Client: The target is the molybdopterin synthase sulfur carrier subunit from an unclassified Planctomycetota bacterium.

Target sequence: MRLTVTLDVLLFAGVRQAAGSDRISLDVPEPVTIGSLRGALAERLPKVADLIQVAMFAIGTEYADDDTVVPAGSTVACIPPVSGG

Starting nanobody: QVQLQESGGGSVQAGGSLKLSCAASGRTDNILHIGWFRQAPGQDREFVATINYFGSAKYADSVKGRFTISRDNAKNTGYLQMNSLKPEDTAVYYCAAGYLLVSVTESDYNYWGQGTQVTVSS

A model of the two together, with the target as the first chain:
Amino acid sequence: MRLTVTLDVLLFAGVRQAAGSDRISLDVPEPVTIGSLRGALAERLPKVADLIQVAMFAIGTEYADDDTVVPAGSTVACIPPVSGG
Amino acid sequence: QVQLQESGGGSVQAGGSLKLSCAASGRTDNILHIGWFRQAPGQDREFVATINYFGSAKYADSVKGRFTISRDNAKNTGYLQMNSLKPEDTAVYYCAAGYLLVSVTESDYNYWGQGTQVTVSS
């Protein structure tokens, strides 16, 4: 069995709407990258997997790409695109 | 659609304090950053302060040390505590919000309130 880490991910826009919450807890195998977190989130919220695939992710106050390792204790946000009016 | 409503404006003597509030409603899941701008008569609207969803703030040099921006994400409300007010702080204060981690640039704010008057007299 691989070790997993439980992470809270802040949600916005269509992903927040689909989740019905401003955050979601995920168990992600170590090492945790934004890419593995994106995948775990998409599996948990399949109705918005397309939005999650194109979403920006932030660690703390900085955007991060999929190769970025998520440090322990980090605050992570999933920031999908919003529809224009 | 996001609606912003400012409150807390008014008149105060120099050296006094006021606290402005900005209540957001509607599609509040589309708000990442909240900012305050102000416009004095005959002048362009200028940046005052901004705060992102994680609590990181930036301020115009003219208000650093006197103003504090904050937000309550559960209430979808932003605040501007204004201390040590000066007559030159007299302006209409606008709450604004957008969908970036942070910005001091007016054009990065998609939603705007109607403004609240702050008047500081000697």
């Amino acid at each position: 069995m691989r070790l997993t880490v439980t992470l809270d991910v802040l949600l916005f826009a269509g992903v927040r709407q689909a989740a019905g919450s401003d955050r979601i807890s995920l168990d992600v195998p170590e090492p945790v990258t934004i890419g593995s977190l994106r995948g775990a989130l998409a599996e948990r919220l399949p109705k918005v997997a397309d939005l999650i695939q194109v979403a920006m992710f932030a660690i703390g106050t900085e955007y991060a790409d999929d190769d970025t390792v998520v440090p322990a204790g980090s605050t992570v946000a999933c920031i999908p695109p919003v529809s224009g009016g | 659609q996001v609606q912003l409503q400012e409150s807390g404006g008014g008149s105060v003597q120099a050296g006094g304090s006021l606290k402005l509030s900005c209540a957001a409603s509607g599609r509040t899941d589309n708000i990442l950053h909240i900012g305050w701008f102000r416009q004095a008569p005959g002048q362009d609207r200028e940046f005052v302060a901004t705060i992102n969803y994680f609590g990181s703030a930036k301020y115009a040099d003219s208000v650093k040390g006197r103003f504090t921006i904050s937000r309550d994400n559960a209430k979808n409300t932003g605040y501007l505590q204004m201390n040590s007010l000066k007559p030159e702080d007299t302006a209409v204060y606008y709450c604004a919000a957008g969908y970036l981690l942070v910005s001091v640039t007016e054009s990065d704010y998609n939603y705007w309130g109607q403004g609240t008057q702050v008047t500081v007299s000697s």

Consultant: All structures here are models, and every effect on binding is a prediction drawn from them rather than a measurement.

Client: Numbering each chain sequentially, what does Asp29→His do in the binder's CDR1?

Consultant: Computed binding goes down sharply. Asp29 lies against the target's Ala13 and Arg16, and its backbone forms a hydrogen bond with that of Ala13. With histidine, the model finds no reliable binding arrangement. Losing a negative charge near the positive Arg16 may be part of the reason.

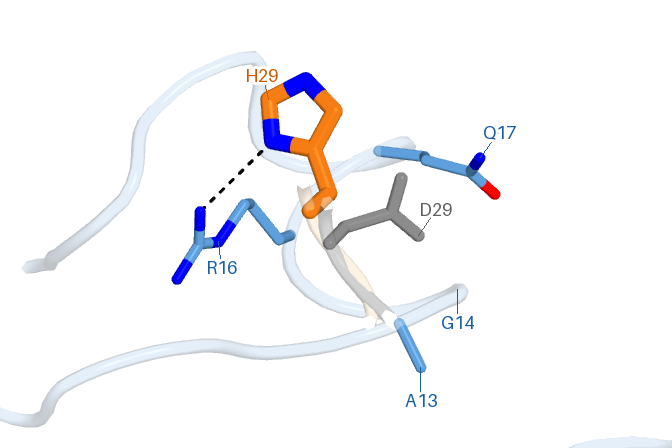
Asp29→His beside the target's Ala13, Arg16 and Gln17, with the old side chain gray, the new one orange and target residues blue. Here and below, any dashes link polar atoms that lie close in one sampled model; the text counts only contacts that most of the models share.

Client: What about the next position, with Asn30→Asp?

Consultant: It is strongly disfavored by the calculation. Asn30 only grazes the target's Ala13 and Val82, and the mutant's placement is uncertain. Both neighbors are nonpolar, so they would offer a charged group little in return for the water it gives up.

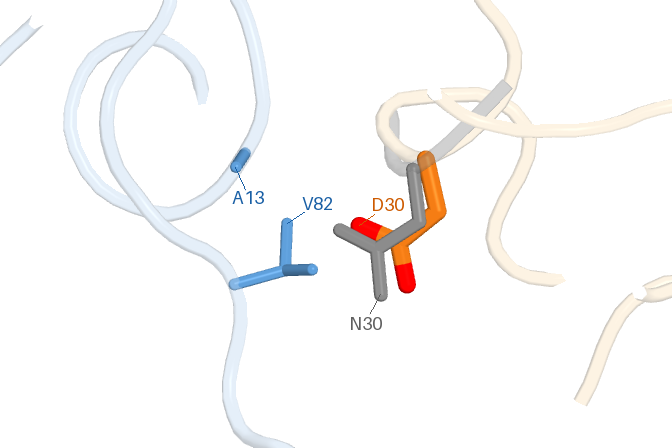
Asn30→Asp with the target's Ala13 and Val82.

Client: How does Leu101→Glu fare in CDR3?

Consultant: It brings a large predicted loss. Leu101 rests against the target's Ala58, Glu62 and Tyr63, whereas the glutamate mutant yields no dependable complex. The replacement probably gives up nonpolar packing while bringing a negative charge close to the target's own Glu62.

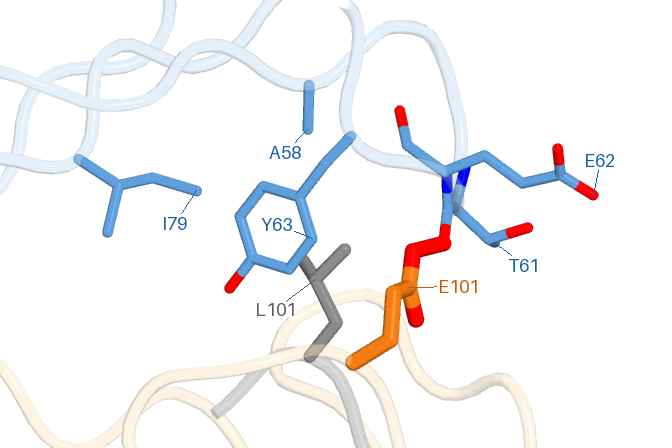
Leu101→Glu among the target's Ala58, Glu62, Tyr63 and Ile79.

Client: And Asn30→Leu?

Consultant: This is predicted to improve binding. Where asparagine only brushes the target's Ala13 and Val82, leucine settles against both. Together with the aspartate result, that suggests a small hydrophobic patch that rewards a matching side chain. The Leu30 mutant becomes the best design so far.

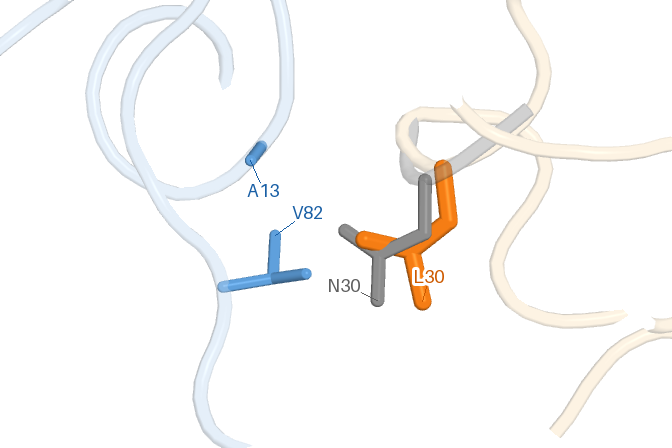
Asn30→Leu next to the target's Ala13 and Val82.

Client: With Leu30 in place, what happens with Asp29→His?

Consultant: It is again computed to be highly unfavorable. Aspartate still has its backbone hydrogen bond to the target's Ala13 and its contact with Arg16, while histidine again leaves the binder without a convincing position. The added packing next door does not appear to compensate.

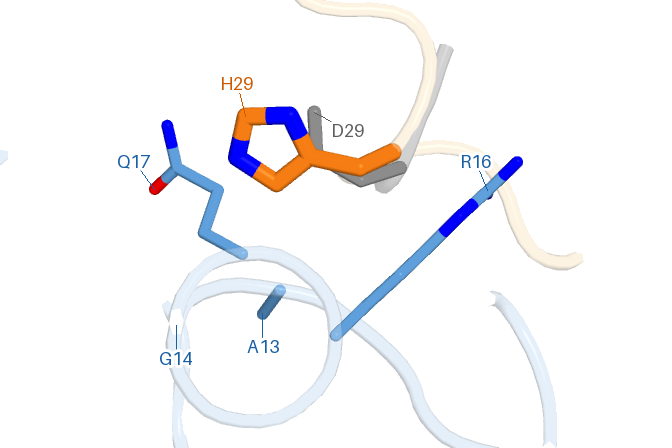
Asp29→His in the Leu30 design, with the target's Ala13, Arg16 and Gln17.

Client: What does the calculation make of Asp29→Met?

Consultant: It disfavors it heavily. Methionine is flexible and nonpolar, but it cannot reproduce aspartate's charge beside the target's Arg16. The mutant has no trustworthy modeled complex, so that explanation remains an inference from the original contacts.

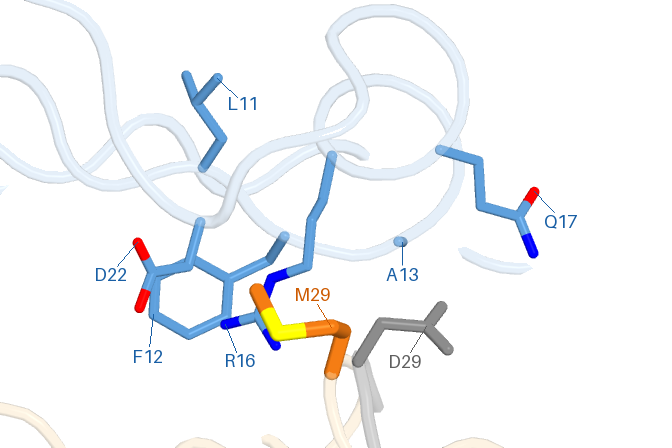
Asp29→Met laid onto the earlier design's pose, near the target's Phe12, Ala13, Arg16 and Gln17.

Client: Back in CDR3, what is the result of Leu101→Asp?

Consultant: Computed binding falls steeply. In the best design so far, Leu101 touches the target's Ala58, Thr61, Glu62 and Tyr63, and there is a backbone hydrogen bond with Tyr63. Aspartate retains only the packing with Tyr63. As with glutamate, an acid seems poorly suited to a partly nonpolar site next to Glu62.

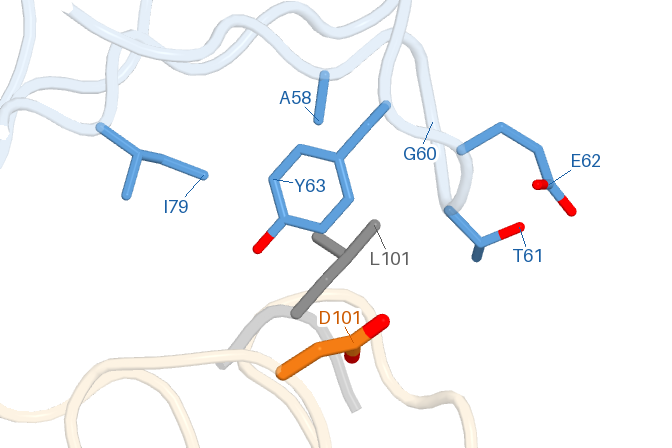
Leu101→Asp with the target's Ala58, Thr61, Glu62 and Tyr63.

Client: How about Leu32→Tyr in CDR1?

Consultant: The prediction is a large loss. Leu32 sits against the target's Phe12 and Ile79, and tyrosine reaches the same residues, so the contacts alone do not explain it. A bulky ring with a polar hydroxyl may fit this hydrophobic spot less well than a compact aliphatic group.

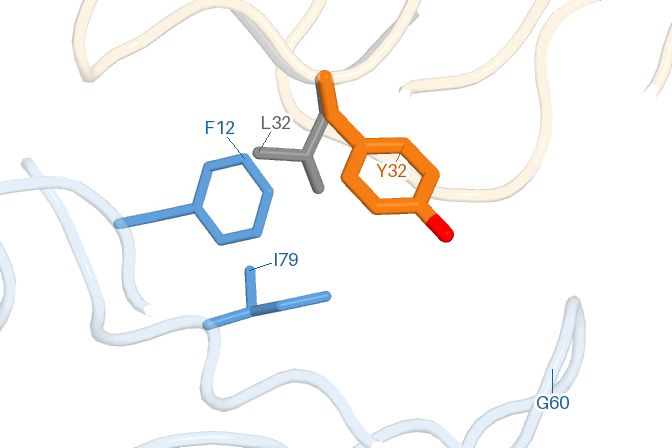
Leu32→Tyr beside the target's Phe12 and Ile79.

Client: And its neighbor, with Ile31→Pro?

Consultant: That is predicted to impair binding severely. Ile31 makes only slight contact with the target's Phe12, yet with proline the model cannot place the binder reliably. Proline restricts the backbone and removes an amide hydrogen, so it may distort the loop that presents the binder's Asp29, Leu30 and Leu32.

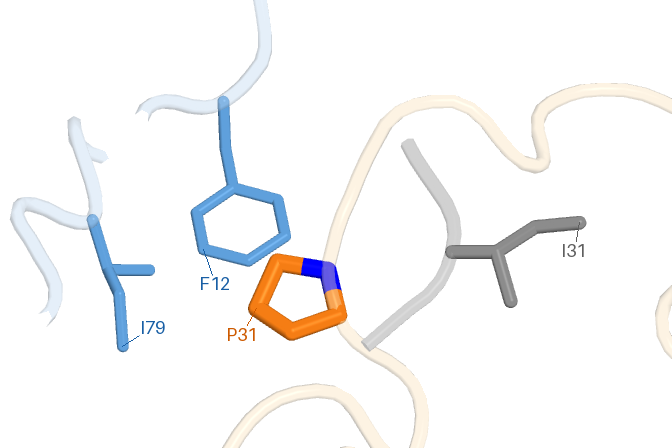
Ile31→Pro near the target's Phe12 and Ile79.

Client: What comes of Asp29→Glu?

Consultant: Computed binding goes down, though less than with histidine or methionine. Glutamate keeps the backbone hydrogen bond to the target's Ala13 and the contacts with Ala13 and Arg16, and even adds a hydrogen bond to Gln17. Those contacts do not account for a loss. Keeping the charge may limit the damage, while the longer chain may position it less well.

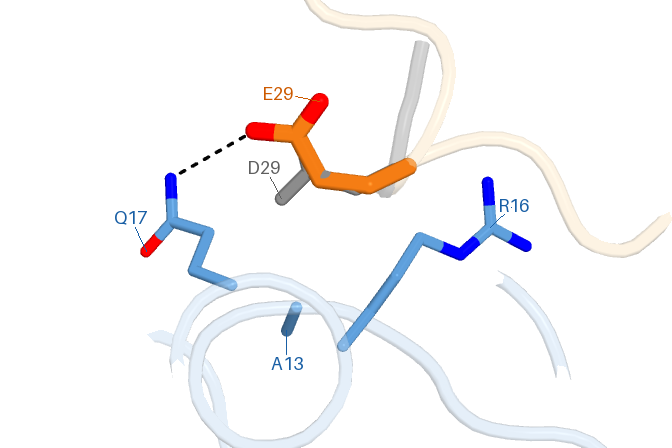
Asp29→Glu with the target's Ala13, Arg16 and Gln17.

Client: And Asp29→Trp?

Consultant: The calculation strongly disfavors it. Tryptophan preserves the backbone hydrogen bond and the contacts with the target's Ala13 and Arg16, and extends to Gln17. Elsewhere, the binder's Leu101 loses touch with the target's Thr61. The large ring may shift the binder a little, and its extra surface apparently does not make up for the missing charge.

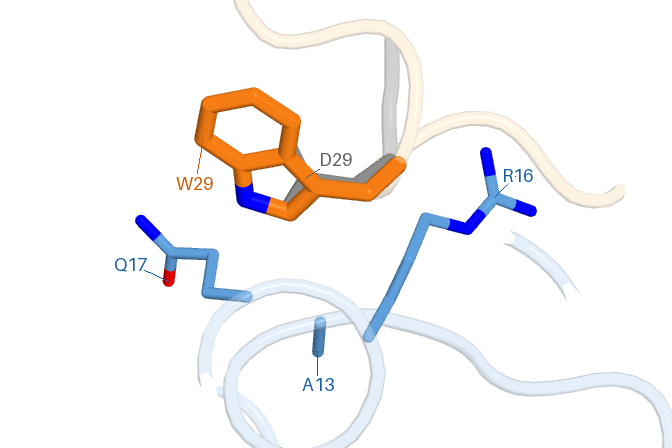
Asp29→Trp against the target's Ala13, Arg16 and Gln17.

Client: What does Tyr99→Glu do in CDR3?

Consultant: A major predicted loss follows. Tyr99 lies against the target's Phe12, Ile79 and Val82 and donates a hydrogen bond to the backbone of Pro80. The glutamate mutant has no well-defined docking. A carboxylate can neither cover that nonpolar surface like a ring nor donate to a backbone carbonyl, which probably explains the result.

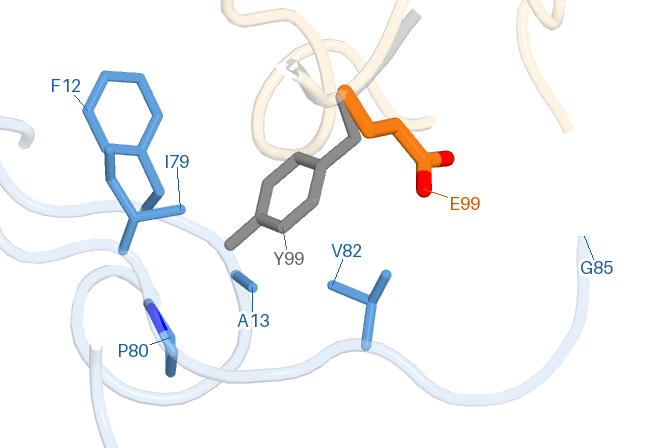
Tyr99→Glu among the target's Phe12, Ile79, Pro80 and Val82.

Client: And Leu100→Glu, one position along?

Consultant: Computed binding is essentially unchanged. Leu100 just skims the target's Tyr63, and glutamate makes no consistent contact with the target. This position seems peripheral enough to accept a charge, unlike the residues on either side. With no clear gain, the best design so far keeps Leu100.

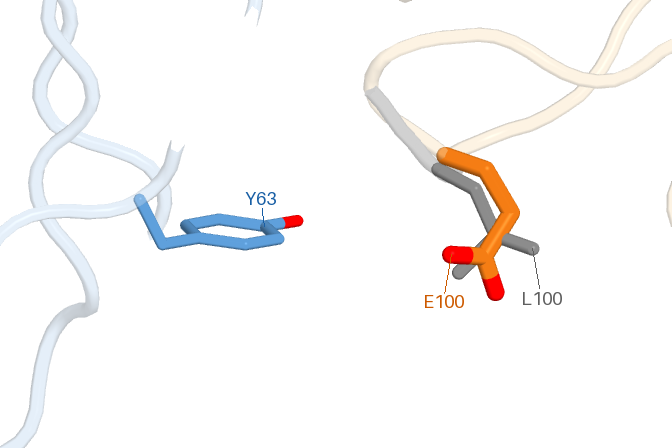
Leu100→Glu near the target's Tyr63.

Client: How does Asp29→Ser turn out?

Consultant: It is computed to be very unfavorable. Aspartate's contacts with the target's Ala13 and Arg16 give way to an unresolved binding arrangement. Serine is small and polar, so excess bulk cannot be the whole problem at this position, and the absent charge looks a likelier cause.

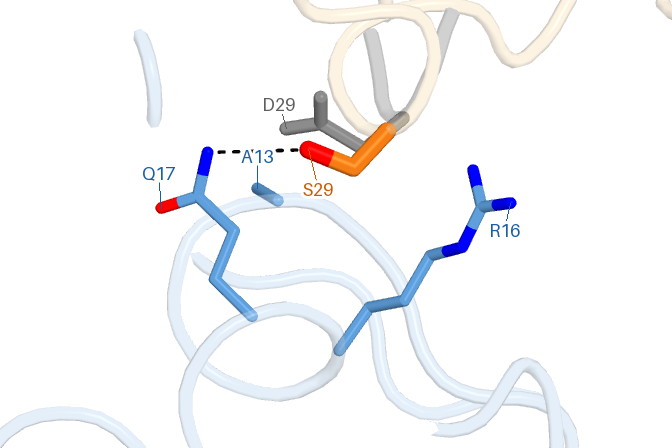
Asp29→Ser with the target's Ala13, Arg16 and Gln17.

Client: What is the effect of Leu101→Val?

Consultant: It is about neutral in the calculation. Valine gives up leucine's contacts with the target's Ala58 and Glu62, but keeps Thr61, Tyr63 and the backbone hydrogen bond. Given the losses with both acids, nonpolar character seems to matter more here than leucine's full reach. Leu101 stays.

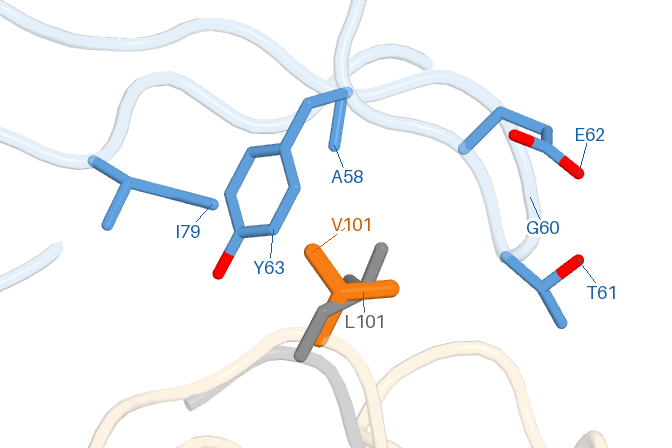
Leu101→Val beside the target's Ala58, Thr61, Glu62 and Tyr63.

Client: What about Arg27→Met in CDR1?

Consultant: Computed binding drops a long way. Arg27 has only marginal contact with the target's Ala13 and Gln17, yet the mutant cannot be positioned with confidence. Such light contacts do not explain the effect. Arginine may help hold the loop's shape or contribute through its charge.

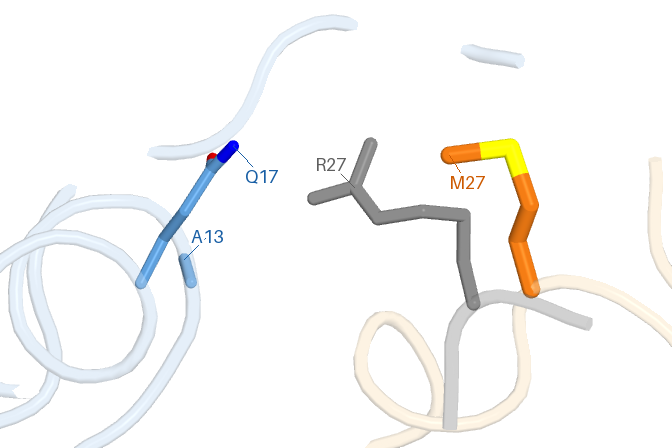
Arg27→Met near the target's Ala13 and Gln17.

Client: And Asp29→Asn?

Consultant: It is predicted to impair binding greatly. Asparagine has nearly the size and shape of aspartate, yet the model no longer settles on a complex. This is the clearest suggestion that the negative charge itself matters, plausibly through attraction to the target's Arg16, although the modeled contact there is packing rather than a salt bridge.

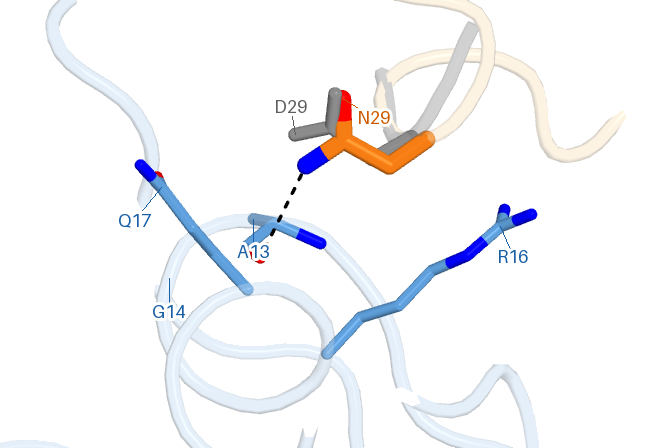
Asp29→Asn with the target's Ala13, Arg16 and Gln17.

Client: How does Leu32→Ile compare?

Consultant: It is favored by the calculation. Isoleucine meets the same target residues as leucine, Phe12 and Ile79, so no new partner accounts for the gain. Its branch closer to the backbone may give a snugger fit or steady the loop, and the tyrosine result also points to shape mattering here. The best design so far now carries Ile32 along with Leu30.

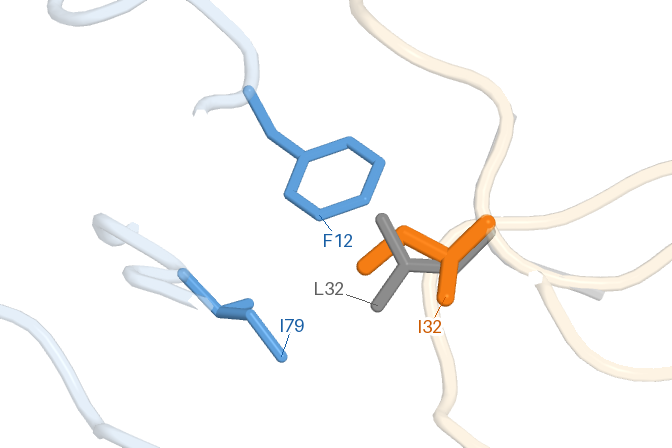
Leu32→Ile against the target's Phe12 and Ile79.

Client: What happens with Tyr99→Phe?

Consultant: The result is a predicted loss. Phenylalanine keeps all of tyrosine's packing, which in this design involves the target's Phe12, Ala13, Ile79 and Val82, but lacks the hydroxyl that bonds to the Pro80 backbone. That hydrogen bond therefore appears to contribute. The milder loss than with glutamate, tested before Ile32 was added, suggests that the ring does useful work too.

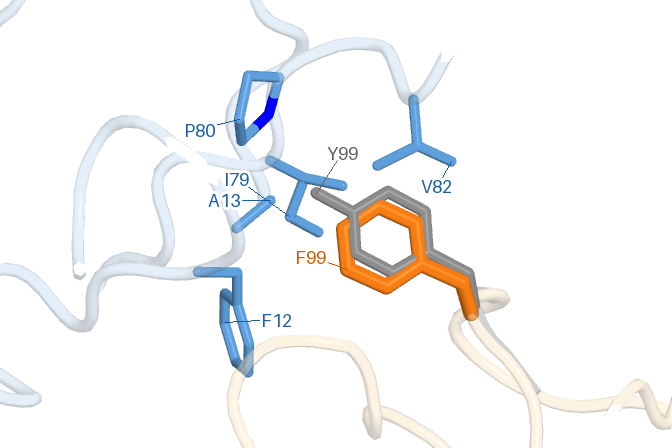
Tyr99→Phe among the target's Phe12, Ala13, Ile79, Pro80 and Val82.

Client: Which design comes out best overall?

Consultant: The one with Asn30→Leu/Leu32→Ile. Its computed binding is far above that of the starting nanobody, and its interface is modeled with confidence.

Final sequence: QVQLQESGGGSVQAGGSLKLSCAASGRTDLIIHIGWFRQAPGQDREFVATINYFGSAKYADSVKGRFTISRDNAKNTGYLQMNSLKPEDTAVYYCAAGYLLVSVTESDYNYWGQGTQVTVSS

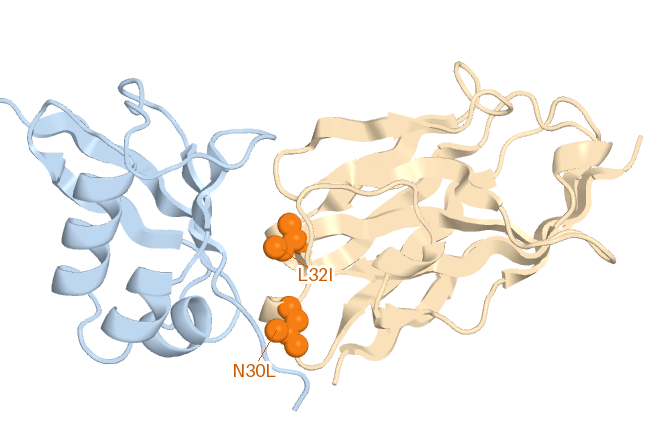
The whole final complex, with the target pale blue, the binder pale orange and the replaced side chains, Leu30 and Ile32, as orange spheres.

Client: So what does this target want from a binder?

Consultant: The predictions favor well-fitted hydrophobic side chains over the target's Phe12, Ala13, Ile79 and Val82. On the binder, that means leucine at 30, isoleucine at 32 and tyrosine at 99, whose hydroxyl also reaches the target's Pro80 backbone. Position 101 does best with a nonpolar residue, leucine or valine, against the target's Thr61 and Tyr63. At 29, beside the target's Ala13 and Arg16, aspartate is favored over every alternative tested, including glutamate.

In CDR2, the binder's Tyr53 lies against the target's Leu10 and Phe12 and forms hydrogen bonds with Arg16 and Asp22. The binder's Phe54 covers the target's Leu10, Gly60, Thr75 and Ala77. Both are part of the modeled interface, but neither is varied here, so their preferences are untested.

The calculations argue against acids at binder positions 30, 99 and 101, tyrosine at 32, and removing the charge at 29. They also favor keeping Arg27 and Ile31 over methionine and proline, despite their light contacts, while position 100 tolerates glutamate. Reaching more target residues does not by itself raise predicted binding, and the gains come from nonpolar side chains that appear to fit the hydrophobic surface beside CDR1.